# An antibody Fv against the methionine and phenylalanine patch of a PE domain

The most distinctive residue of this site is a loop phenylalanine, which follows two methionines at the end of a helix. It belongs to a PE domain-containing protein from Acidobacteriaceae, and the sequence here may be just one domain of that protein.

Target: MSREINITVGSDTAATQLRQDFDELIARVNGDMMFQSIQADDPVSVEAAVTNAERSIDAHLREFTENGALQSLAGEIKQQFRESIEAQAKAAAQYAR

Starting Fv: VH: EVKLVESGGGLVKPGGSLKLSCAASGFSIGISIMSWVRQTADKRLEWVASINEFGLTLYSGSVKGRFTISRDIARNILYLQMSSLRSEDTAMYYCARVDVDTKSFIHWGQGTLVTVSS VL: DVVVTQTPLSLPVSLGDQASISCRSSEVLVDSDGDTYLEWYLQKPGQSPKLLIYKVSNRFPGVPDRFSGSGSGTDFTLKISRVEAEDLGVYYCFDVRGNTFKFGGGTKLEIK

Backbone model:
């Protein structure tokens, strides 16, 4: 799951911290989701996986409460995970035919 | 019969790039968790990267930002794109299939050797 | 970071001996689902590693019943009740928890 949020690393300590915290958040969510089983042709199963990803994102964001910039990205991160899960499920369902 | 066959290893200079392939048969990599695991000359094993059935990836800290795991589901091939190679990356690279329930490496290939040397 | 320590590094035996290999983690290995994903692998000379034990104590299909795994928390053990020639090689424990995947350093089981 590749995501590119354009965070420019420079002499600004806040921008550097945002990039580090974002990378760590994504790693923790990916760890939770790595072993998620999904039935690609079952819309209920696909939506359950999306819900689990959103719950994982919310849970791990609590570990970064002092990073307001990261908190403000929550919606975009959730949307990117939803789009990726739905796209992969669609591709897998088509391939299984 | 499940079979995993790695290829693409070789000699490369530090800072170079190399792309490894793993051809799978007997199952679909599109509905499997797949991993790369490497073994250095001292016989130590290190997990490198994994990709799951919906394309989500995870990397060890030692390779993050330099290696990319990917797959071609239609051809049933797993890849590892390696960049900015270092001498510490010298190892036998194994492709492995992970069982989702036990989180264990249930099938392994024979490996492909990568040597990073001046 | 999680550290997984395996002892001994080398274990010389005679055929028919009992062998015991230890794996210790710097952190408790119980996952959020209540299971412990601690595994044992054997790599025979010239071969790829092969799964022996998953979830602490479960033998993978085809693994002889002379292999047994046990332990909890941070301390885990693989026992071989009667070592046979086909058991020689390097044994690894492996810990899966969250986004962390760690092998022990290996234990070489070899003939005295």
């Amino acid at each position: 799951m590749s995501r590119e949020i354009n965070i420019t690393v420079g002499s600004d300590t806040a921008a550097t911290q945002l990039r580090q915290d974002f990378d760590e958040l994504i790693a923790r969510v990916n760890g939770d989701m790595m072993f998620q089983s999904i039935q690609a042709d079952d819309p209920v199963s696909v939506e359950a996986a999306v819900t689990n990803a959103e719950r994982s994102i919310d849970a791990h964001l609590r570990e970064f409460t002092e990073n307001g910039a990261l908190q403000s990205l929550a919606g975009e991160i959730k949307q990117q995970f939803r789009e990726s899960i739905e796209a992969q499920a669609k591709a897998a369902a088509q391939y299984a035919r | 019969e499940v079979k995993l066959v790695e290829s693409g290893g070789g000699l490369v200079k530090p800072g170079g790039s190399l792309k490894l392939s793993c051809a799978a048969s007997g199952f679909s990599i599109g509905i499997s968790i797949m991993s790369w695991v490497r073994q250095t000359a001292d016989k130590r094993l290190e997990w490198v990267a994994s990709i799951n059935e919906f394309g989500l990836t995870l990397y060890s800290g030692s390779v993050k930002g330099r290696f990319t795991i990917s797959r071609d589901i239609a051809r049933n091939i797993l890849y590892l794109q390696m960049s900015s190679l270092r001498s510490e990356d010298t190892a036998m690279y194994y492709c492995a299939r992970v069982d989702v329930d036990t989180k264990s490496f249930i099938h392994w290939g024979q490996g492909t050797l990568v040597t990073v040397s001046s | 970071d999680v550290v997984v320590t395996q002892t001994p590094l080398s274990l010389p035996v005679s055929l028919g001996d009992q062998a015991s290999i230890s794996c210790r983690s710097s952190e408790v290995l119980v996952d959020s689902d209540g299971d412990t994903y601690l595994e044992w692998y054997l790599q025979k000379p010239g071969q790829s590693p092969k799964l022996l034990i998953y979830k602490v104590s479960n033998r993978f299909p085809g693994v002889p019943d002379r292999f047994s795994g046990s332990g909890s928390g941070t301390d885990f053990t693989l026992k071989i009740s009667r070592v046979e020639a086909e058991d020689l090689g390097v044994y690894y424990c492996f810990d899966v928890r969250g986004n962390t995947f760690k092998f022990g350093g290996g234990t070489k089981l070899e003939i005295k």

All structures and changes in binding were computed, and none was checked by experiment. Numbering is sequential along each chain. Antibody residues carry VH or VL, and residues without a prefix belong to the target.

In the starting model, Phe35 sat among side chains from CDR-H1, CDR-H3 and CDR-L3, while CDR-H2 lay across Asn30, Met33, Met34 and Ile38. A script chose the substitutions, building each design on the running best.

## CDR-H2 and its neighbours

Binding to the target under VH Asn52→Trp/VL Gly98→Tyr was predicted to be severely impaired. VH Asn52 had hydrogen bonded to the backbone of Met33 and Met34, and VL Gly98 had just grazed Gly31. No reliable complex emerged with the two aromatics. Crowding is plausible, but either could have been responsible, and the starting Fv remained the running best.

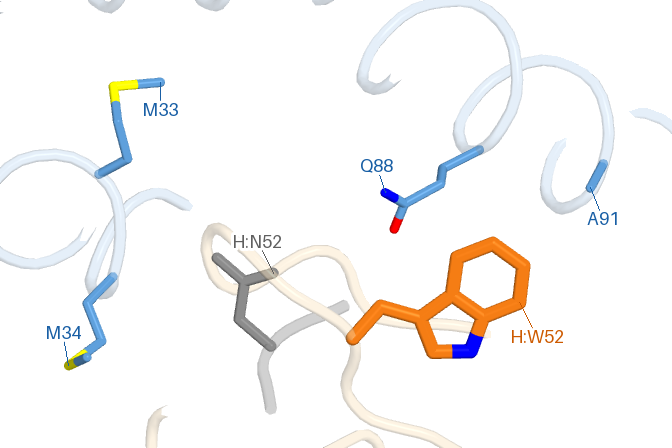
VH Asn52→Trp near Met33, Met34, Gln88 and Ala91, with the old side chain gray, the new one orange and target residues blue. These views use one predicted model apiece and draw its polar contacts as dashes; only those that persist from model to model count as bonds in the text.

VH Glu53→Gln/VH Lys103→Arg/VL Phe101→Tyr made predicted binding much stronger. VH Glu53 had touched Ile38 and hydrogen bonded to its backbone, whereas the glutamine bonded to the backbone of Gln36. A neutral amide can donate as well as accept hydrogen bonds, which may suit an exposed loop backbone. The other two positions kept their contact with Phe35. No single substitution can be credited, and all three were carried forward.

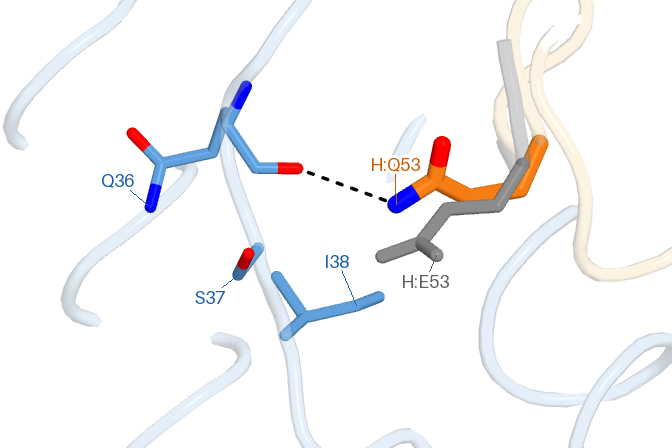
VH Glu53→Gln beside Gln36, Ser37 and Ile38.

With VH Ile33→Val/VH Leu56→Phe in place, the target was predicted to be engaged better than by the running best. VH Phe56 kept the leucine's contacts with Asn30, Met33 and Phe81, gave up Met1, and reached Ser84 and Ile85. The ring probably covered this largely hydrophobic surface more fully. VH Val33 held Phe35 but released Met34, and VH Val98 now met Phe35 too. This became the running best.

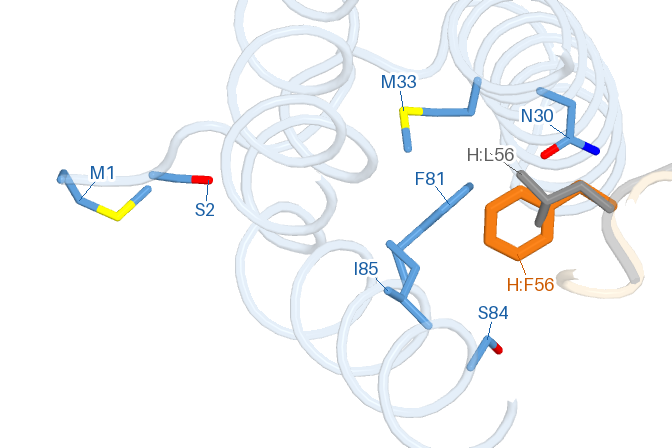
VH Leu56→Phe among Met1, Ser2, Asn30, Met33, Phe81, Ser84 and Ile85.

Modelled binding under VH Phe54→Asn/VH Phe56→Asn was badly impaired. VH Phe54 had rested against Gln36, Ile38, Ile85 and Gln88, and its replacement kept only Ile38. VH Asn56 merely brushed the target, and VH Val98 lost Phe35. Small polar amides were apparently poor substitutes for rings over this nonpolar surface, so the design was dropped.

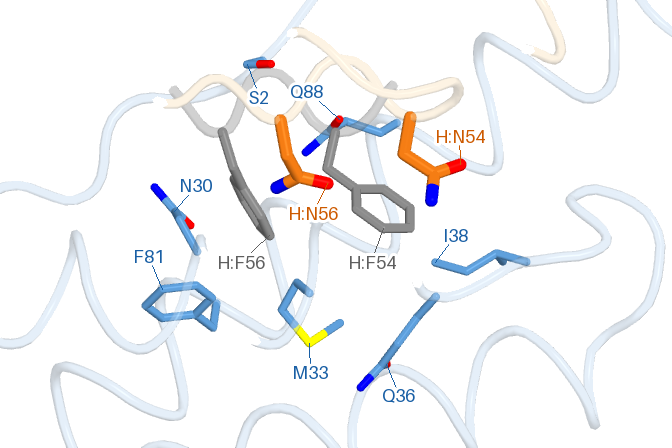
VH Phe54→Asn and VH Phe56→Asn with Ser2, Asn30, Met33, Gln36, Ile38, Phe81 and Gln88.

## The Phe35 surroundings and the two helices

VH Gly30→Ala/VH Val98→Pro made predicted binding essentially no different. VH Gly30 had formed a backbone hydrogen bond to Gln88, while the alanine leaned on Ala92 and Tyr95 instead, perhaps an even trade. The proline, compact and nonpolar like valine, still met Phe35. The running best was unchanged.

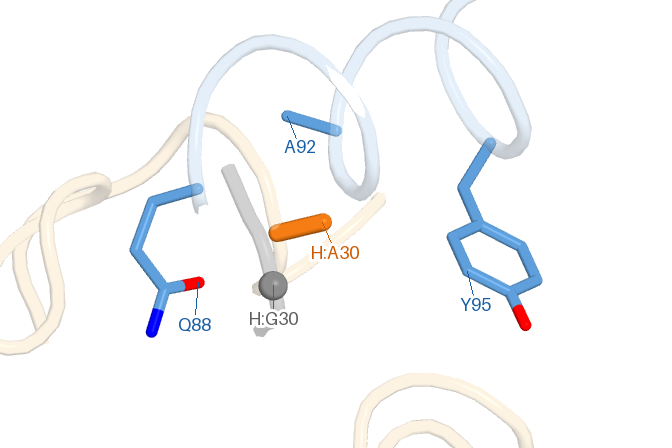
VH Gly30→Ala near Gln88, Ala92 and Tyr95.

With VH Leu58→Phe/VH Val98→Phe in place, predicted engagement was far worse than for the running best. VH Leu58 had fitted against Ala27, Asn30, Gly31 and Met34, and VH Val98 against Phe35. The variant could not be placed on the target with any certainty. The rings may have been too bulky together, but no contacts were available to test that, and neither was kept.

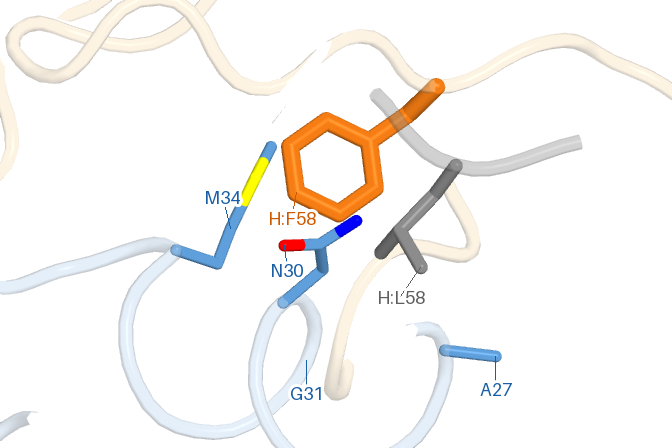
VH Leu58→Phe at Ala27, Asn30, Gly31 and Met34.

Binding under VH Leu58→Asp/VH Val98→Pro was computed to be heavily impaired. The aspartate only skimmed Gly31 and Met34. The backbone hydrogen bond from VH Thr57 to Asn30 disappeared, as did the contacts of VH Phe56 with Ser84 and VL Asn99 with Ala27. The proline still touched Phe35 and had been tolerated earlier, so the likelier cause was a short, charged group on a surface that suited leucine. The pair was discarded.

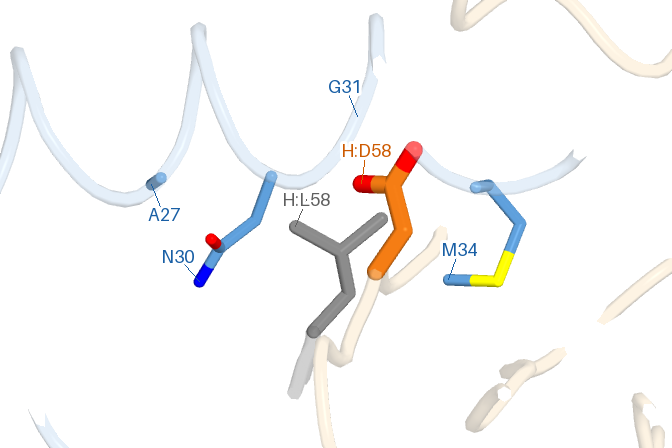
VH Leu58→Asp facing Ala27, Asn30, Gly31 and Met34.

VH Phe54→Ala/VH Phe56→Leu/VH Arg103→Leu made predicted binding much weaker. VH Ala54 touched Ile85 and made a backbone hydrogen bond to Ser84, but lost Gln36, Ile38 and Gln88. VH Leu56 no longer reached Ser84 or Ile85, while VH Leu103 stayed on Phe35. New contacts from VH Gln53 to Ile38 and VH Ala74 to Tyr95 did not rescue the design. Side chain size at VH 54 and 56 seemed to matter alongside hydrophobicity, though the lost arginine may have contributed.

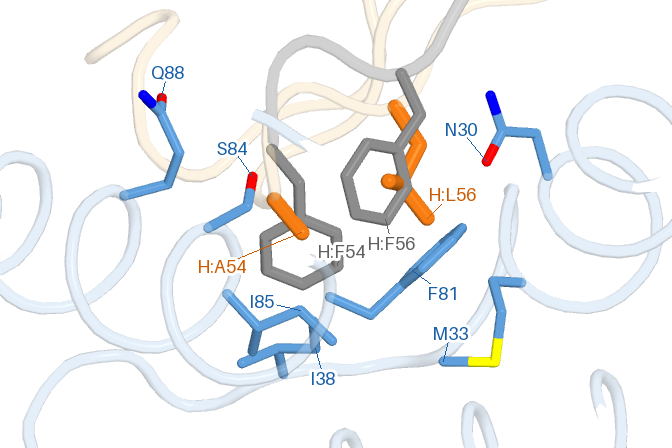
VH Phe54→Ala and VH Phe56→Leu with Asn30, Met33, Ile38, Phe81, Ser84, Ile85 and Gln88.

With VH Phe54→Thr/VH Leu58→Phe in place, the modelled target was engaged far worse than by the running best. The threonine made only glancing contact with Ser84, Ile85 and Gln88. VH Phe58 was accommodated this time, keeping Asn30 and Met34 but not Ala27 or Gly31. VH Gln53 gained a hydrogen bond to the Ile38 backbone, yet VH Asn52 lost its bond to Met34 and VH Val33 left Phe35. CDR-H2 may have shifted its seating, and this design was also set aside.

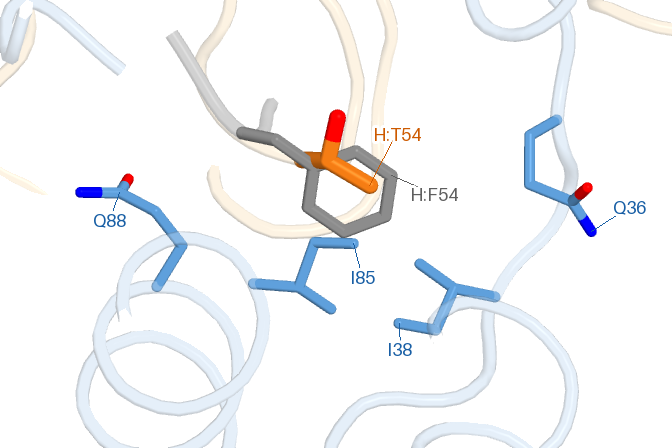
VH Phe54→Thr near Gln36, Ile38, Ile85 and Gln88.

## CDR-H1, CDR-H3 and CDR-L3

Predicted binding under VH Gly30→Ala/VH Val100→Glu/VH Phe105→Ile was preserved. The alanine again exchanged the Gln88 hydrogen bond for contact with Tyr95. VH 100 only grazed Phe35 as either valine or glutamate, and VH 105 had no lasting target contact, which probably explains the tolerance. Elsewhere, VH Ser28, VH Gln53 and VH Phe54 picked up contacts while VH Phe56 lost Ser84. Nothing was carried forward.

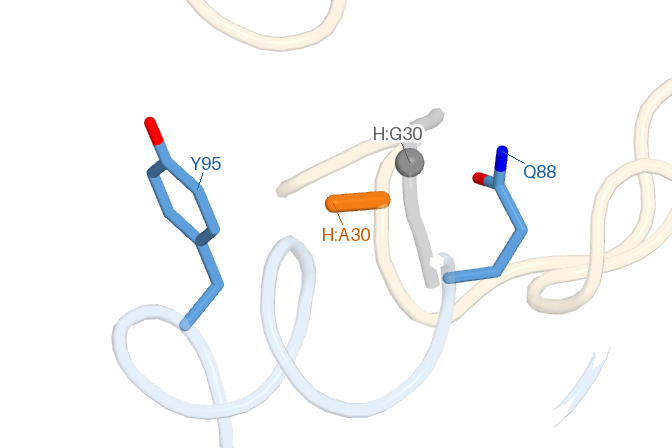
VH Gly30→Ala beside Gln88 and Tyr95.

VH Ile31→Gly/VL Gly98→Asn/VL Asn99→Asp made computed binding about the same. VH Ile31 had lain against Tyr95 and VL Asn99 against Ala27 and Arg28, and both replacements let go. VH Ile73 also lost Tyr95, and VH Leu58 lost Asn30 and Met34. VL Asn98, however, formed a hydrogen bond to Asp32, which may have offset those losses. The running best stayed in place.

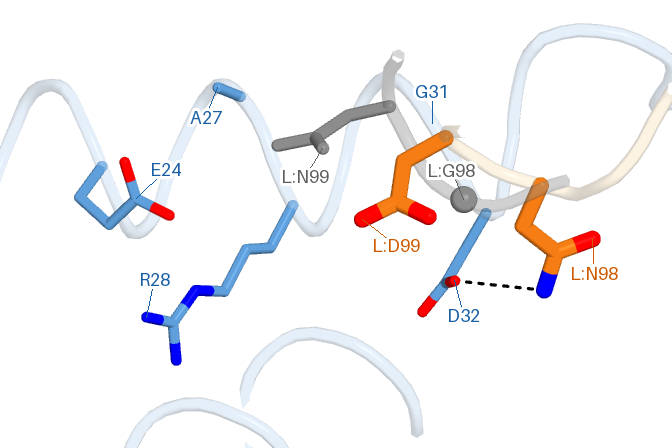
VL Gly98→Asn and VL Asn99→Asp with Glu24, Ala27, Arg28, Gly31 and Asp32.

With VH Gly30→Arg/VH Val33→Phe/VH Val100→Ile in place, the target was expected to be engaged worse than by the running best. The arginine swapped the Gln88 hydrogen bond for contact with Tyr95, and VH Ile100 remained marginal at Phe35. VH Phe33 reached both Met34 and Phe35, but VH Ser50 lost Met34, VH Phe56 lost Ser84, and VH Phe54 traded Gln36 for Ala89. The added bulk may have nudged CDR-H2 aside, and the design was not kept.

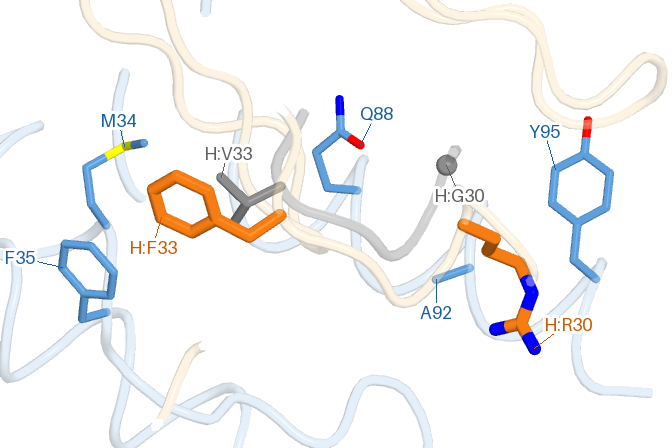
VH Gly30→Arg and VH Val33→Phe with Met34, Phe35, Gln88, Ala92 and Tyr95.

## Along the Met33 to Phe35 stretch

Binding under VH Asn52→Phe/VH Arg103→Trp/VL Val96→Ile was predicted to be greatly impaired. No trustworthy arrangement of the complex was found. Phenylalanine cannot supply the side chain hydrogen bonds that VH Asn52 made, and the other substitutions enlarged residues already touching Phe35. Either effect could have mattered, and all three were dropped.

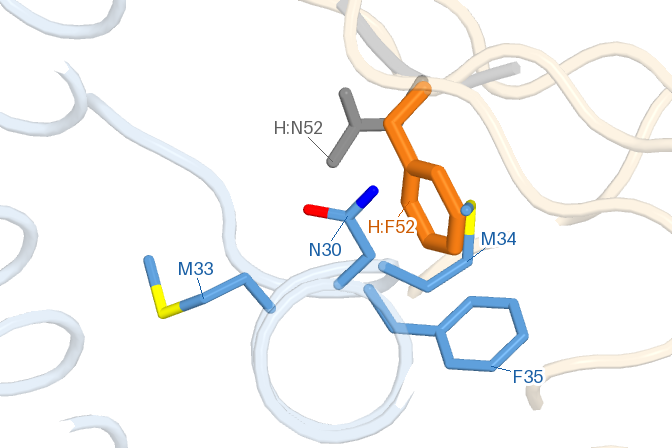
VH Asn52→Phe, laid onto the earlier design's pose, with Asn30, Met33, Met34 and Phe35.

VH Val33→Ile/VH Asn52→Arg/VL Gly98→Glu made modelled binding far weaker. The arginine kept the hydrogen bonds to the Met33 and Met34 backbone and added Gln36, and VH Ile33 regained Met34. However, VL Glu98 put a negative charge close to Asp32, while VH Phe54, VH Phe56 and VH Leu58 lost Gln36, Ser84 and Ala27 respectively. Repulsion or the arginine's length could explain the result, but keeping those hydrogen bonds was not enough. The design was rejected.

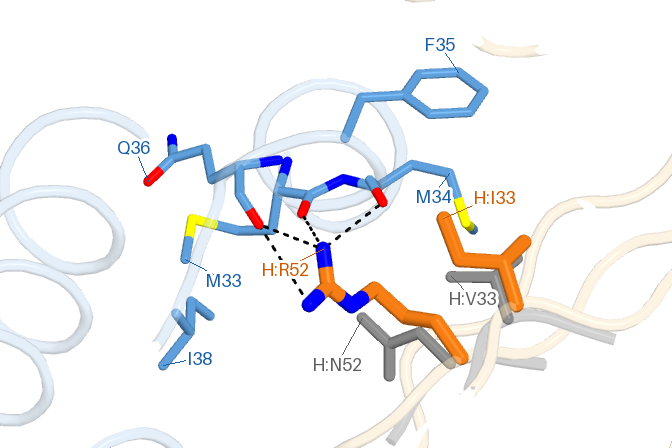
VH Val33→Ile and VH Asn52→Arg with Met33, Met34, Phe35, Gln36 and Ile38.

With VH Ile51→Phe/VH Val98→Ile in place, predicted engagement was worse than for the running best. VH 51 went from brushing Met34 to brushing Ser2, VH Ile98 still met Phe35, and VH Ser28 gained Tyr95. These contacts did not explain the decline, and neither substitution was kept.

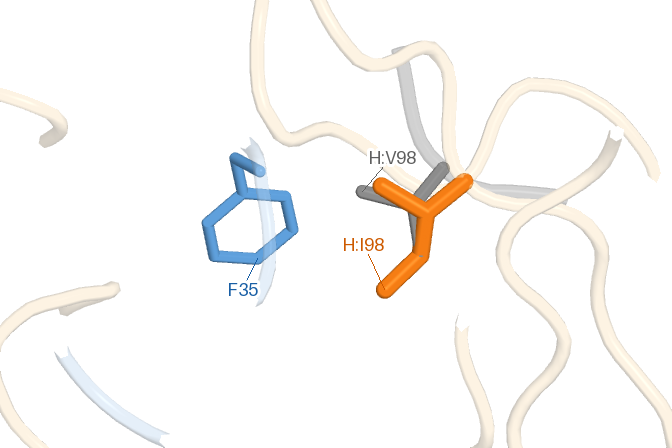
VH Val98→Ile next to Phe35.

Computed binding under VH Asn52→Thr/VL Asn99→Val was sharply impaired. The threonine still touched Met34 but made neither backbone hydrogen bond, and VL Val99 lost Arg28 and only skimmed Ala27 and Gly31. VH Val33 lost Phe35 and VH Phe54 lost Gln88, although VH Val100 gained Ser37 and VL Tyr101 gained Met34. Since an earlier design had tolerated losing the VL Asn99 contacts, VH 52 was the stronger suspect. The running best stood.

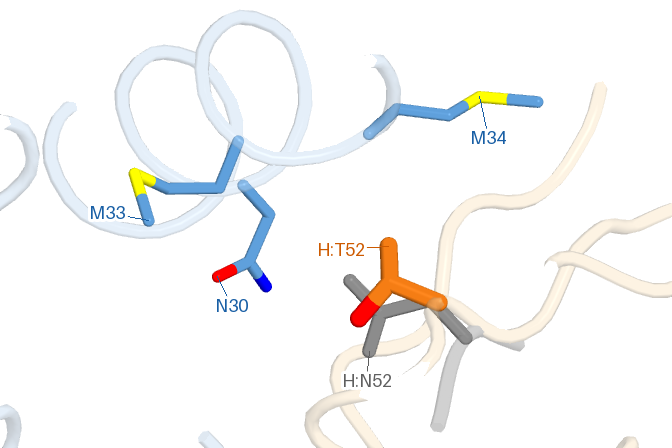
VH Asn52→Thr beside Asn30, Met33 and Met34.

VH Val98→Pro/VL Tyr101→Trp made predicted binding stronger. The proline kept contact with Phe35, and the tryptophan spanned both Met34 and Phe35 where tyrosine had met only Phe35. VH Phe56 lost Ile85. The proline had brought no gain in earlier pairings, so the broader indole was the likelier contributor, though it was never tried alone. Both were carried forward.

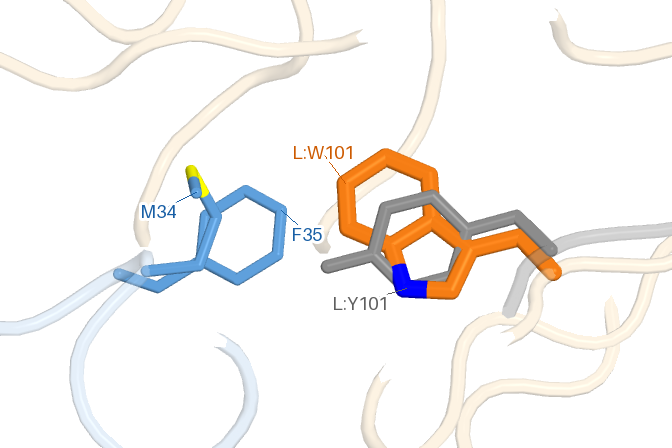
VL Tyr101→Trp against Met34 and Phe35.

## What the site asks of a binder

That last design was the best overall, with a confidently modelled interface and predicted binding far stronger than the starting Fv's. It carried VH Ile33→Val/VH Glu53→Gln/VH Leu56→Phe/VH Val98→Pro/VH Lys103→Arg/VL Phe101→Trp.

Final Fv: VH: EVKLVESGGGLVKPGGSLKLSCAASGFSIGISVMSWVRQTADKRLEWVASINQFGFTLYSGSVKGRFTISRDIARNILYLQMSSLRSEDTAMYYCARPDVDTRSFIHWGQGTLVTVSS VL: DVVVTQTPLSLPVSLGDQASISCRSSEVLVDSDGDTYLEWYLQKPGQSPKLLIYKVSNRFPGVPDRFSGSGSGTDFTLKISRVEAEDLGVYYCFDVRGNTWKFGGGTKLEIK

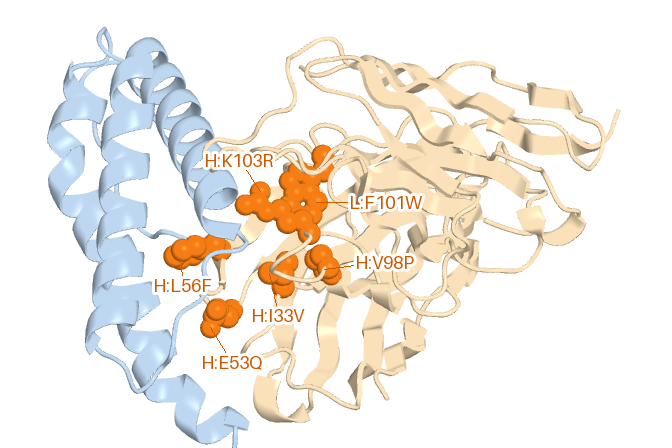
The final complex, with the target pale blue, the Fv pale orange and side chains that differ from the start as orange spheres.

The predictions favor a CDR-H2 that combines broad hydrophobic contact with well-placed amides. That means phenylalanine at VH 54 over Ile38 and Ile85, phenylalanine at VH 56 over Met33 and Phe81, and leucine at VH 58 against Ala27, Gly31 and Met34. Asparagine at VH 52 bonds to the backbone of Met33 and Met34, and glutamine at VH 53 to Gln88 and the Gln36 backbone.

Around Phe35, they favor compact nonpolar residues at VH 33, VH 98 and VL 96, with arginine at VH 103 and a broad aromatic at VL 101 that also reaches Met34. VH 100 and the rim near Tyr95 appear more forgiving.

Because substitutions always came in groups, the cautions are inferences. The predictions argue against replacing VH Asn52, shrinking the CDR-H2 rings, putting aspartate or phenylalanine at VH 58, adding bulk at VH 33 or VH 98, and placing an acid at VL 98 beside the target's Asp32.